# Reading an Antibody Interface on a DUF1874 Domain

The target is a DUF1874 domain-containing protein from Bacillota, a family named for a domain of unknown function. The binder is an antibody Fv, made of a VH and a VL domain. All structures and outcomes below are computed, not measured: each effect on binding is a prediction model's estimate, presumably a reasonable one, and no laboratory has tested it.

Target sequence: MSEGGKLPIALFNGTVATSNGTYHVEDITVEEAKQLIEKYGFLSAIGHEAVAEVMSYLFGVEIEMNRIQFQHQVGQKAIALKLTERPPEGSVLCREEMDKIGYSLKIMTRID

Starting binder: VH: QVQLQQSGAELMKPGASVKISCKATGYKFDFYIIAWVKQRPGHGLEWIGEIMLNKQTTNYNEKFKGKATFTADTSSNTAYMQLSSLTSEDSAVYYCARWAQFQFYFDYWGQGTTLTVSS VL: DIQMTQTTSSLSASLGDRVTISCRASQDIGFPVNWYQQKPDGTVKLLIYYADFLKSGVPSRFSGSGSGTDYSLTISNLEQEDIATYFCQQGSEDSSTFGGGTKLEIK

Modelled complex:
Amino acid sequence: MSEGGKLPIALFNGTVATSNGTYHVEDITVEEAKQLIEKYGFLSAIGHEAVAEVMSYLFGVEIEMNRIQFQHQVGQKAIALKLTERPPEGSVLCREEMDKIGYSLKIMTRID
Amino acid sequence: QVQLQQSGAELMKPGASVKISCKATGYKFDFYIIAWVKQRPGHGLEWIGEIMLNKQTTNYNEKFKGKATFTADTSSNTAYMQLSSLTSEDSAVYYCARWAQFQFYFDYWGQGTTLTVSS
Amino acid sequence: DIQMTQTTSSLSASLGDRVTISCRASQDIGFPVNWYQQKPDGTVKLLIYYADFLKSGVPSRFSGSGSGTDYSLTISNLEQEDIATYFCQQGSEDSSTFGGGTKLEIK
């Protein structure tokens, strides 16, 4: 396990523990998140289209909704985005509109 | 529905050049990467390289530098691969496939284009 | 360079069998392996990504496992439509490498 090292970064809509265990959770900047997905790659586990759209704009890469049964692995990092408001249906969102929506961005690492 | 439609089979003479197309539908073309893959009879799949469409940047397998050239036309949602100075070693089926940057797998593939180079 | 080895180039099995196809990376670069199916007509589809995630729409009789340098694809309850060549693949920031393929035939 330790020799592999590069589990993909899981992308979530909300800070949710999917496995029993101990987790370290902290705020993360967009720039830090981008560096992590560049280093490790990503796995979308986002179940809501709006969150996937916001993440895509924030990170500058295409991230699609992917409804999977994700089991958080020991040592795996997950980046969770939680929107405070859902964007209007059918709207075309520019970066200024994305900034107004409000969100939190956290990294979640499973310790054990 | 995501689809990658490739141009038809080609019969070429040694020394010629050929351009193979890959037309994308069903997704935002500019936000994905198109990779090109070669398969010769009796050989496996070889990654040739890729083009990131929104920046028109390319990354080539060293083995294919000077052989393959990638371009794209965003107005027609089409990626192209040109193969130059053809030899019999270039006879193969060529695939296009897409992936998102930092998503390290090919989620959709074109149907393949057969190239035959004969004297 | 990374080399991906599928030591079994051809495999015959009966309908209903459980079949396991192996793949080994020459070194562990930290990225899990993906699996693709190429039908006899040349059609290629993703089956398994990141070692053990099933692509949407792929039958549940397909599964993947492995880590580090050793990976496998398992087909349970083999069906006629599973006649194909199976390729493993490992991507990295700079390149992508495929195994040589394992052709599956049904007796």

Residues are numbered sequentially along each chain.

The target's site has a greasy middle, F42 and L43 on a strand, with I37, E38 and Y40 beside it. Around this lie the loop G5 to P8, an acidic stretch with E62 and E64, and a loop from I68 to Q73. In the starting model, VH F102 reaches into the middle, VH Y32 and R98 meet the acids, and VL Y49, Y50 and F53 cover L43 and its neighbors.

Each variant below changes the current lead, which at first is the starting binder.

## VH F102M

What is the expected effect of VH F102M on binding? It is expected to diminish binding greatly, so the lead keeps F102. That phenylalanine, in CDR-H3, lies against the target's I37, E38, F42 and V61, and its backbone hydrogen-bonds with the backbone of F42. With M102 the model finds no placement it trusts. Methionine is also nonpolar, so the loss of the aromatic ring may be what matters.

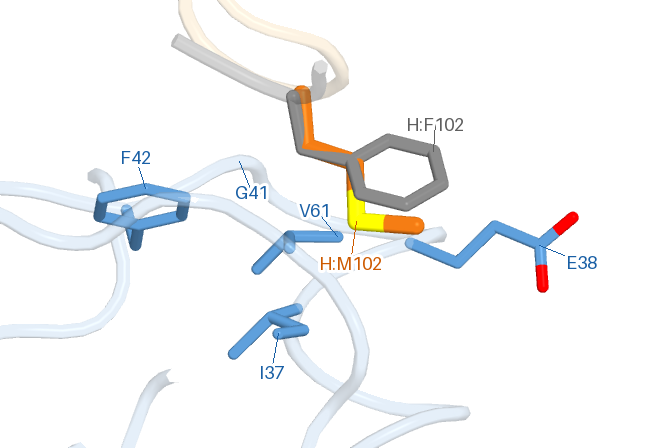
VH F102M near the target's I37, E38, G41, F42 and V61, with the old side chain in gray, the new one in orange and the target's residues in blue. Here and below, any dashes link polar atoms that lie close in one sampled model; the text follows the consensus of the predictions, so the two can differ.

## VL Y49I

Does VL Y49I bring about stronger binding than the current lead? No, binding is predicted to weaken greatly, and Y49 stays. This framework tyrosine rests on the target's L43 and hydrogen-bonds to N66. Isoleucine could still offer L43 a greasy surface, but it has no hydroxyl for N66, a likely part of the cost. The variant has no reliable modelled pose.

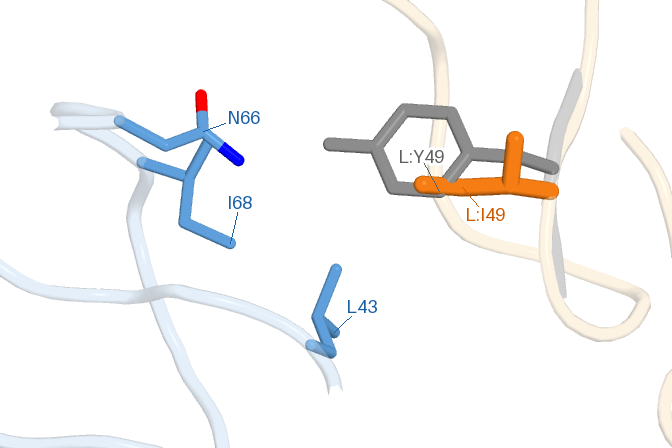
VL Y49I beside the target's L43, N66 and I68.

## VH Q101L and F104M with VL I29D and E93Y

Is this four-part variant likely to make the binder stickier toward the target? No, it is predicted to be much less sticky, and none of the four is carried forward. In the lead, VH Q101 touches the target's V61 and VH F104 touches G41, while VL I29 and E93 sit at the margins, near K6 and E38. The variant yields no dependable pose, so the contacts cannot show which replacement does the harm.

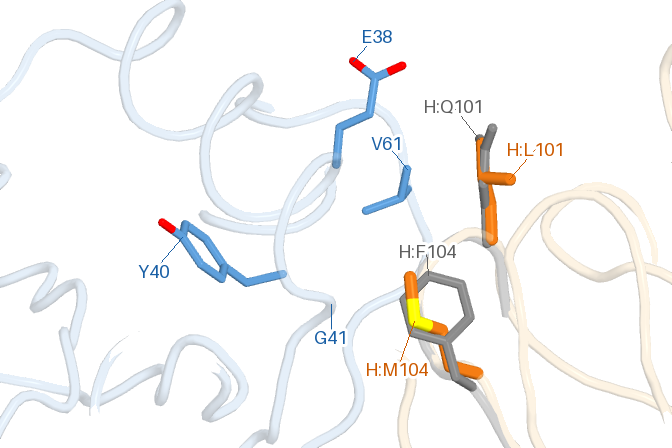
VH Q101L and F104M near the target's E38, Y40, G41 and V61.

## VL Y50M

What should we expect of VL Y50M? Binding is expected to diminish greatly; the lead is unchanged. Y50, in CDR-L2, lies over the target's P8, F42 and L43, and its side chain hydrogen-bonds to the backbone of F42. Methionine can cover greasy neighbors but cannot replace that hydrogen bond, which may explain the loss. Again, the model offers no pose to rely on.

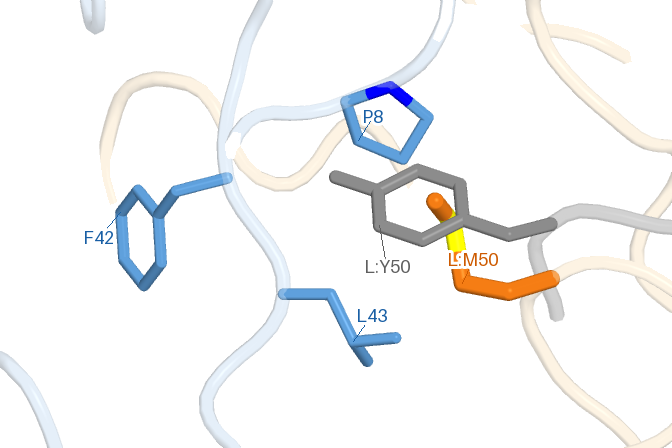
VL Y50M over the target's P8, F42 and L43.

## VH R98T and A100P with VL G30A and E93S

Does this group of replacements bring stronger binding? No, binding is predicted to weaken, though not drastically, and the group is set aside. VH R98 forms a salt bridge with the target's E64, and T98, having no charge, cannot. P100 still touches E62, as A100 does, and the backbone of VL A30 gains a hydrogen bond with the backbone of K6. The whole pose shifts, however, and VH Y32 loses its hydrogen bond to E64. Weaker engagement of E64 is a plausible reason, but the four changes cannot be separated.

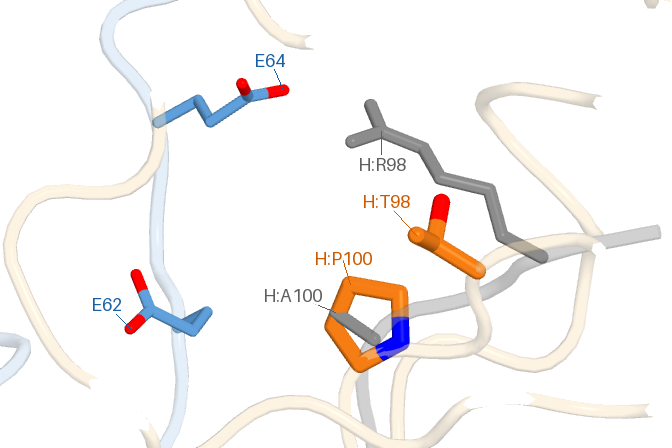
VH A100P and R98T near the target's E62 and E64.

## VL Y50A

Is VL Y50A likely to make the binder stickier? No, it is likely to be far less sticky, by the model's estimate, and Y50 remains. Alanine is too small to cover the target's P8, F42 and L43 as the tyrosine does, and its side chain cannot hydrogen-bond to F42's backbone. Losing both probably hurts. No trustworthy pose emerges.

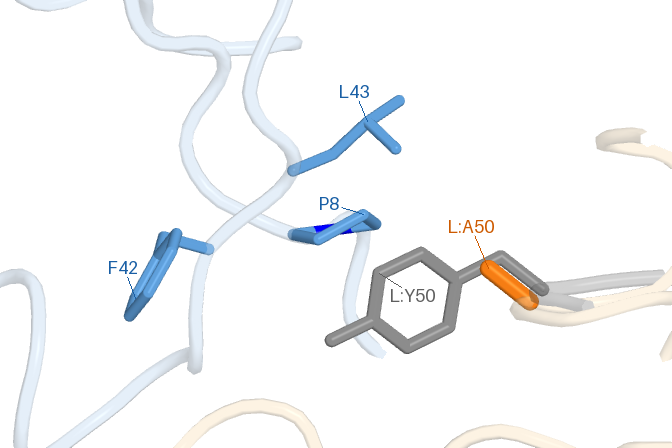
VL Y50A at the target's P8, F42 and L43.

## VL F31M

What is the expected effect of VL F31M? It is expected to enhance binding, so M31 joins the current lead. In CDR-L1, F31 lies against the target's K6 and Y40. M31 keeps both neighbors and adds P8. An aromatic ring seems unnecessary here, and a nonpolar chain that reaches one more residue may account for the gain.

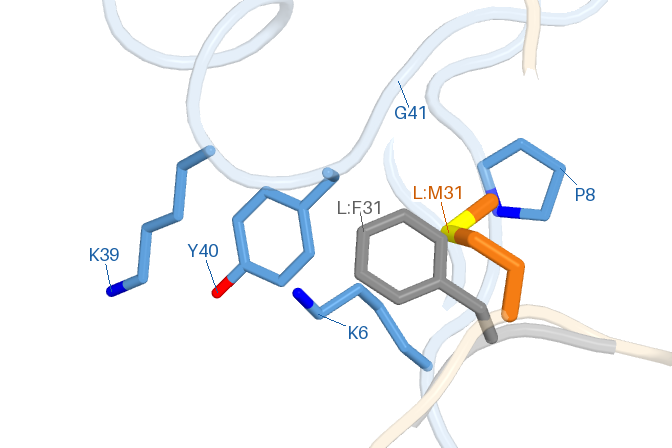
VL F31M near the target's K6, P8, K39, Y40 and G41.

## VL E93K

Does VL E93K, added to the lead with M31, bring about stronger binding? No, binding is predicted to weaken, so E93 stays. A lysine near the target's E38 sounds attractive, since opposite charges attract, yet K93 only grazes it. Elsewhere, VH F31 gains G60 and V61 and VL Y50 gains F42, but VL M31 lets go of K6 and P8, and VL Y49 of L43. Those losses may outweigh the gains.

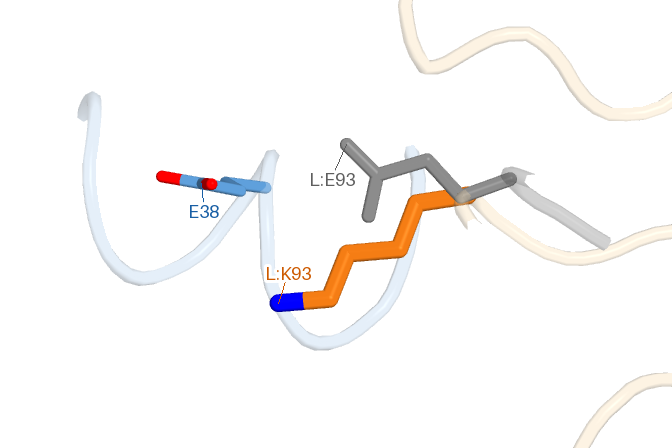
VL E93K near the target's E38.

## VH T57K

Is VH T57K likely to make the binder stickier? No, it is likely to leave binding unchanged, according to the model, and the lead keeps T57. Neither the threonine nor the lysine, in CDR-H2, makes a steady contact with the target. The one gain, VL Y50 touching F42, lies elsewhere. A position without target contact probably has little say.

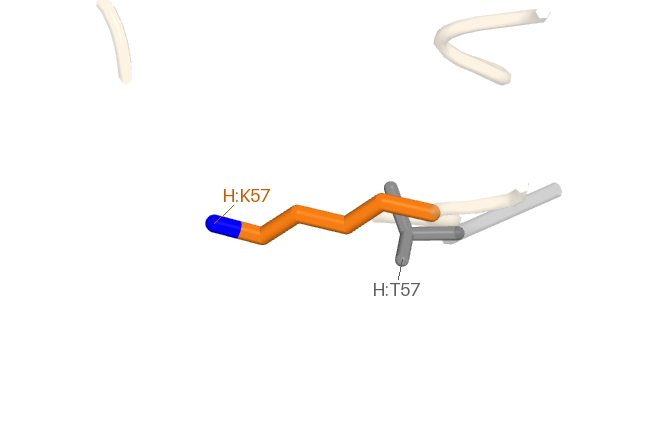
VH T57K, with no target residue close enough to be drawn.

## VH F102L

What is the expected effect of VH F102L, tried alone on the lead? It is expected to diminish binding greatly, and F102 stays. L102 still covers the target's I37, E38 and F42 and keeps the backbone hydrogen bond with F42, but it loses V61. Elsewhere, the salt bridge between VH R98 and E64 disappears, as does VL M31's contact with K6. Leucine is smaller than phenylalanine, so poorer filling of the site is a reasonable guess.

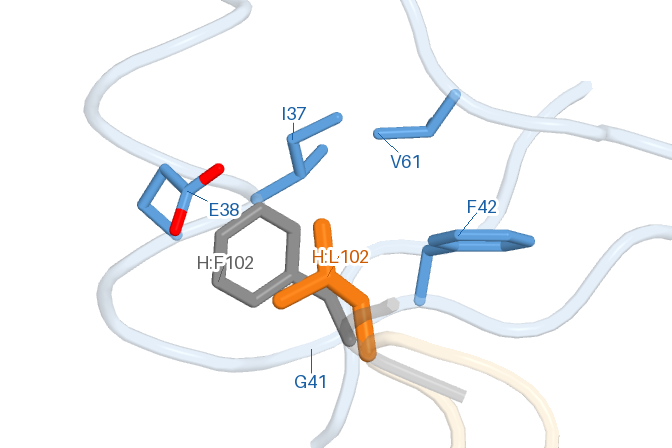
VH F102L near the target's I37, E38, G41, F42 and V61.

## VL F53T

Does VL F53T bring stronger binding? No, binding is predicted to weaken greatly; F53 is kept. The phenylalanine, in CDR-L2, covers the target's L43, I68 and F70. Threonine is smaller and more polar, and it only skims L43 and I68. Lost greasy contact is the likely reason.

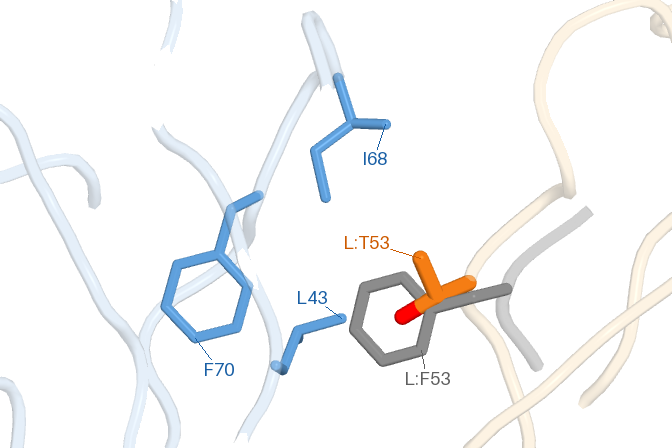
VL F53T beside the target's L43, I68 and F70.

## VH F102L with VL P32Y, F53Y and E93K

Is this combination, which includes two replacements already tried alone, likely to make the binder stickier? Yes, it is predicted to be stickier, and all four enter the lead. L102 keeps the contacts it had alone. Y32 covers the target's K6, L7 and P8, where P32 only brushed K6, and its side chain hydrogen-bonds to the backbones of L7 and Y40. Y53 gives up F70 but gains a hydrogen bond to the backbone of Q71. K93 now forms a salt bridge with E38 and bonds to its backbone. The VH R98 salt bridge with E64 is absent. The added polar contacts may compensate, but no single replacement can claim the gain.

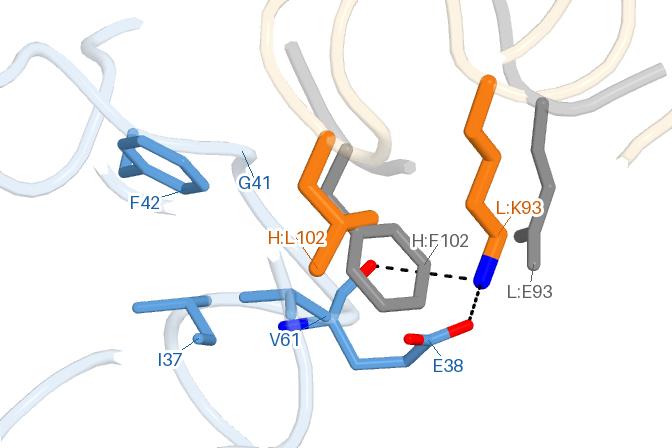
VH F102L and VL E93K near the target's I37, E38, G41, F42 and V61.

## VH Y32T and A100Y with VL Y32P and Y53D

What is the expected effect of these four replacements together? They are expected to diminish binding greatly, and the lead stands. In that lead, VH Y32 touches the target's E62 and hydrogen-bonds to E64, VL Y32 covers K6, L7 and P8, and VH A100 has no steady contact. D53 puts a charge where a tyrosine had covered L43 and I68, which looks unfavorable. With no dependable pose, blame cannot be divided.

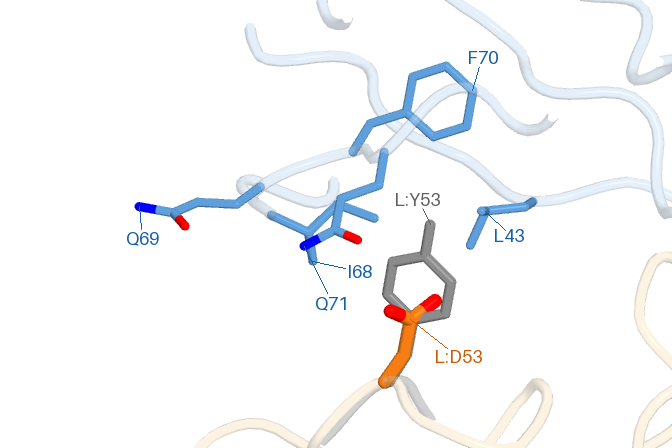
VL Y53D, laid onto the earlier design's pose, near the target's L43, I68, Q69, F70 and Q71.

## VL D28Y, G30D, Y32D and Y53F

Does this light-chain set bring about stronger binding? No, binding is predicted to weaken greatly, so nothing is carried forward. In the lead, D28 touches the target's K6, G30 only grazes it, Y32 covers K6, L7 and P8, and Y53 hydrogen-bonds to Q71's backbone. D32 is smaller and charged, a poor substitute for broad aromatic cover, and that could contribute. The model gives no reliable pose to judge by, and the four changes stay entangled.

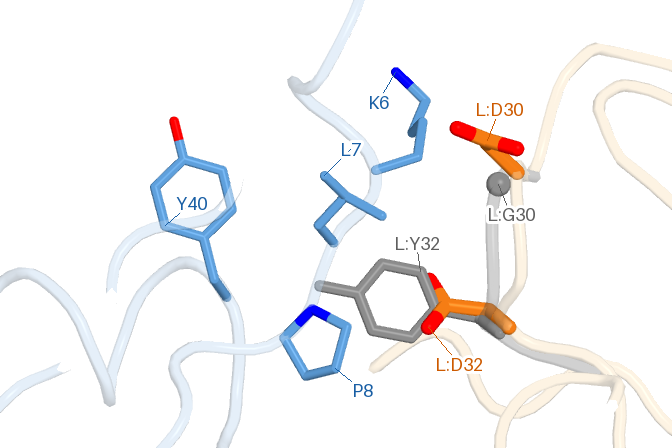
VL Y32D and G30D, laid onto the earlier design's pose, near the target's K6, L7, P8 and Y40.

## VH Y105M

Is VH Y105M likely to make the binder stickier? No, it is predicted to be far less sticky, and Y105 remains. This CDR-H3 tyrosine makes no steady contact with the target, so the contacts do not explain the result. It might support the binder's own loop, but that is only a guess.

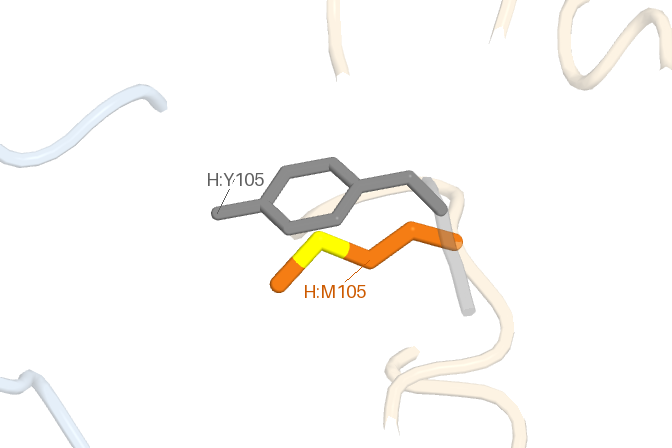
VH Y105M, with no target residue close enough to be drawn.

## VL Y50S

What is the expected effect of VL Y50S? It is expected to diminish binding greatly; Y50 is retained. Serine keeps a hydroxyl but lacks the ring that covers the target's P8, F42 and L43. Polarity without size therefore seems insufficient here, although the model settles on no clear pose for the variant.

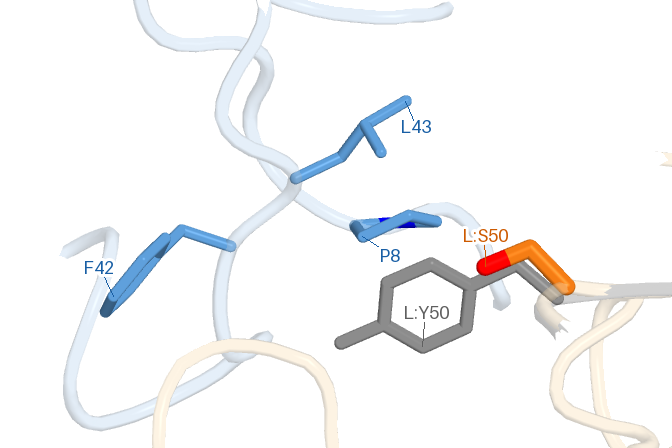
VL Y50S, laid onto the earlier design's pose, near the target's P8, F42 and L43.

## VL D52I

Does VL D52I bring about stronger binding? Yes, stronger binding is predicted, and I52 joins the lead. D52, in CDR-L2, has no steady contact with the target. I52 rests on Q71, and VL M31 also gains Q73. Trading a charge for a larger nonpolar surface may favor this contact.

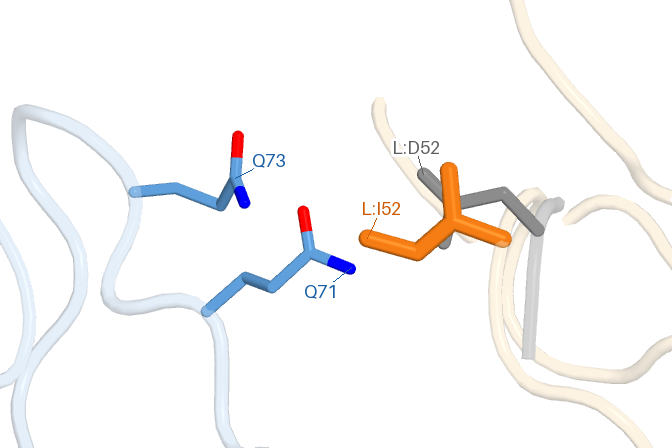
VL D52I near the target's Q71 and Q73.

## VH F104W

Is VH F104W likely to make the binder stickier? No, stickiness is likely unchanged in the model's view, so the lead keeps F104. Both side chains lie against the target's Y40 and G41. One large aromatic appears to serve as well as the other.

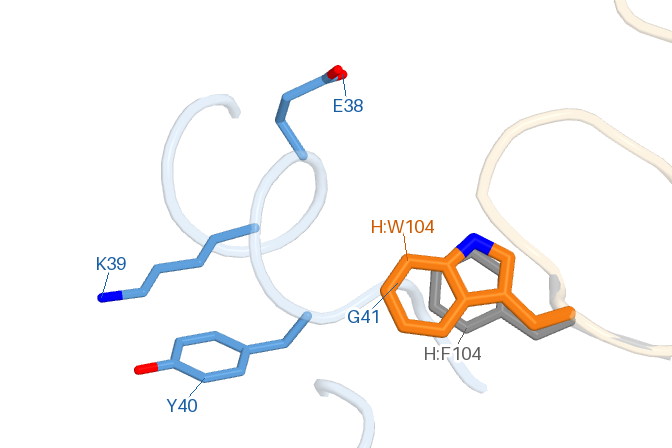
VH F104W near the target's E38, K39, Y40 and G41.

## The final design

The best design overall carries VH F102L and VL F31M, P32Y, D52I, F53Y and E93K. It is predicted to bind far better than the starting binder.

Final binder: VH: QVQLQQSGAELMKPGASVKISCKATGYKFDFYIIAWVKQRPGHGLEWIGEIMLNKQTTNYNEKFKGKATFTADTSSNTAYMQLSSLTSEDSAVYYCARWAQLQFYFDYWGQGTTLTVSS VL: DIQMTQTTSSLSASLGDRVTISCRASQDIGMYVNWYQQKPDGTVKLLIYYAIYLKSGVPSRFSGSGSGTDYSLTISNLEQEDIATYFCQQGSKDSSTFGGGTKLEIK

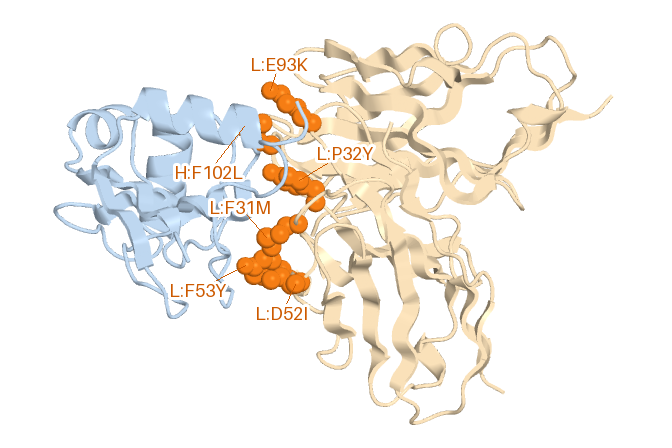
The whole final complex, with the target in pale blue, the binder in pale orange and the side chains that differ from the start as orange spheres.

## What this target wants from a binder

The predictions favor a firm light-chain grip on the target's F42 and L43. VL Y50 is the clearest case: methionine, alanine and serine all fare much worse, which suggests that the tyrosine's size, ring and hydroxyl matter together. VL Y49 also looks worth keeping, since it joins contact with L43 to a hydrogen bond with N66.

At VL 53, favor a large aromatic and avoid small threonine. Tyrosine appears in a successful combination, while aspartate and a return to phenylalanine appear in failed ones that do not isolate their effects. Along the edge, nonpolar side chains are favored at VL 31, where methionine improves on phenylalanine, and at VL 52, where isoleucine improves on aspartate.

Context matters at two positions. VH L102 and VL K93 each fare worse alone but belong to a combination predicted to improve binding. Near the target's E38, a lysine is therefore best judged with its neighbors. VL Y32 arrives in that same combination, so its broad contacts are promising rather than proven. At VH 102, methionine is best avoided.

On the heavy chain, a large aromatic suits position 104, and Y105 is best left alone even though its role is unclear. VH Y32 meets the acidic E62 and E64, but it is replaced only within a failed group, so its own weight is uncertain. Position 57 offers little leverage.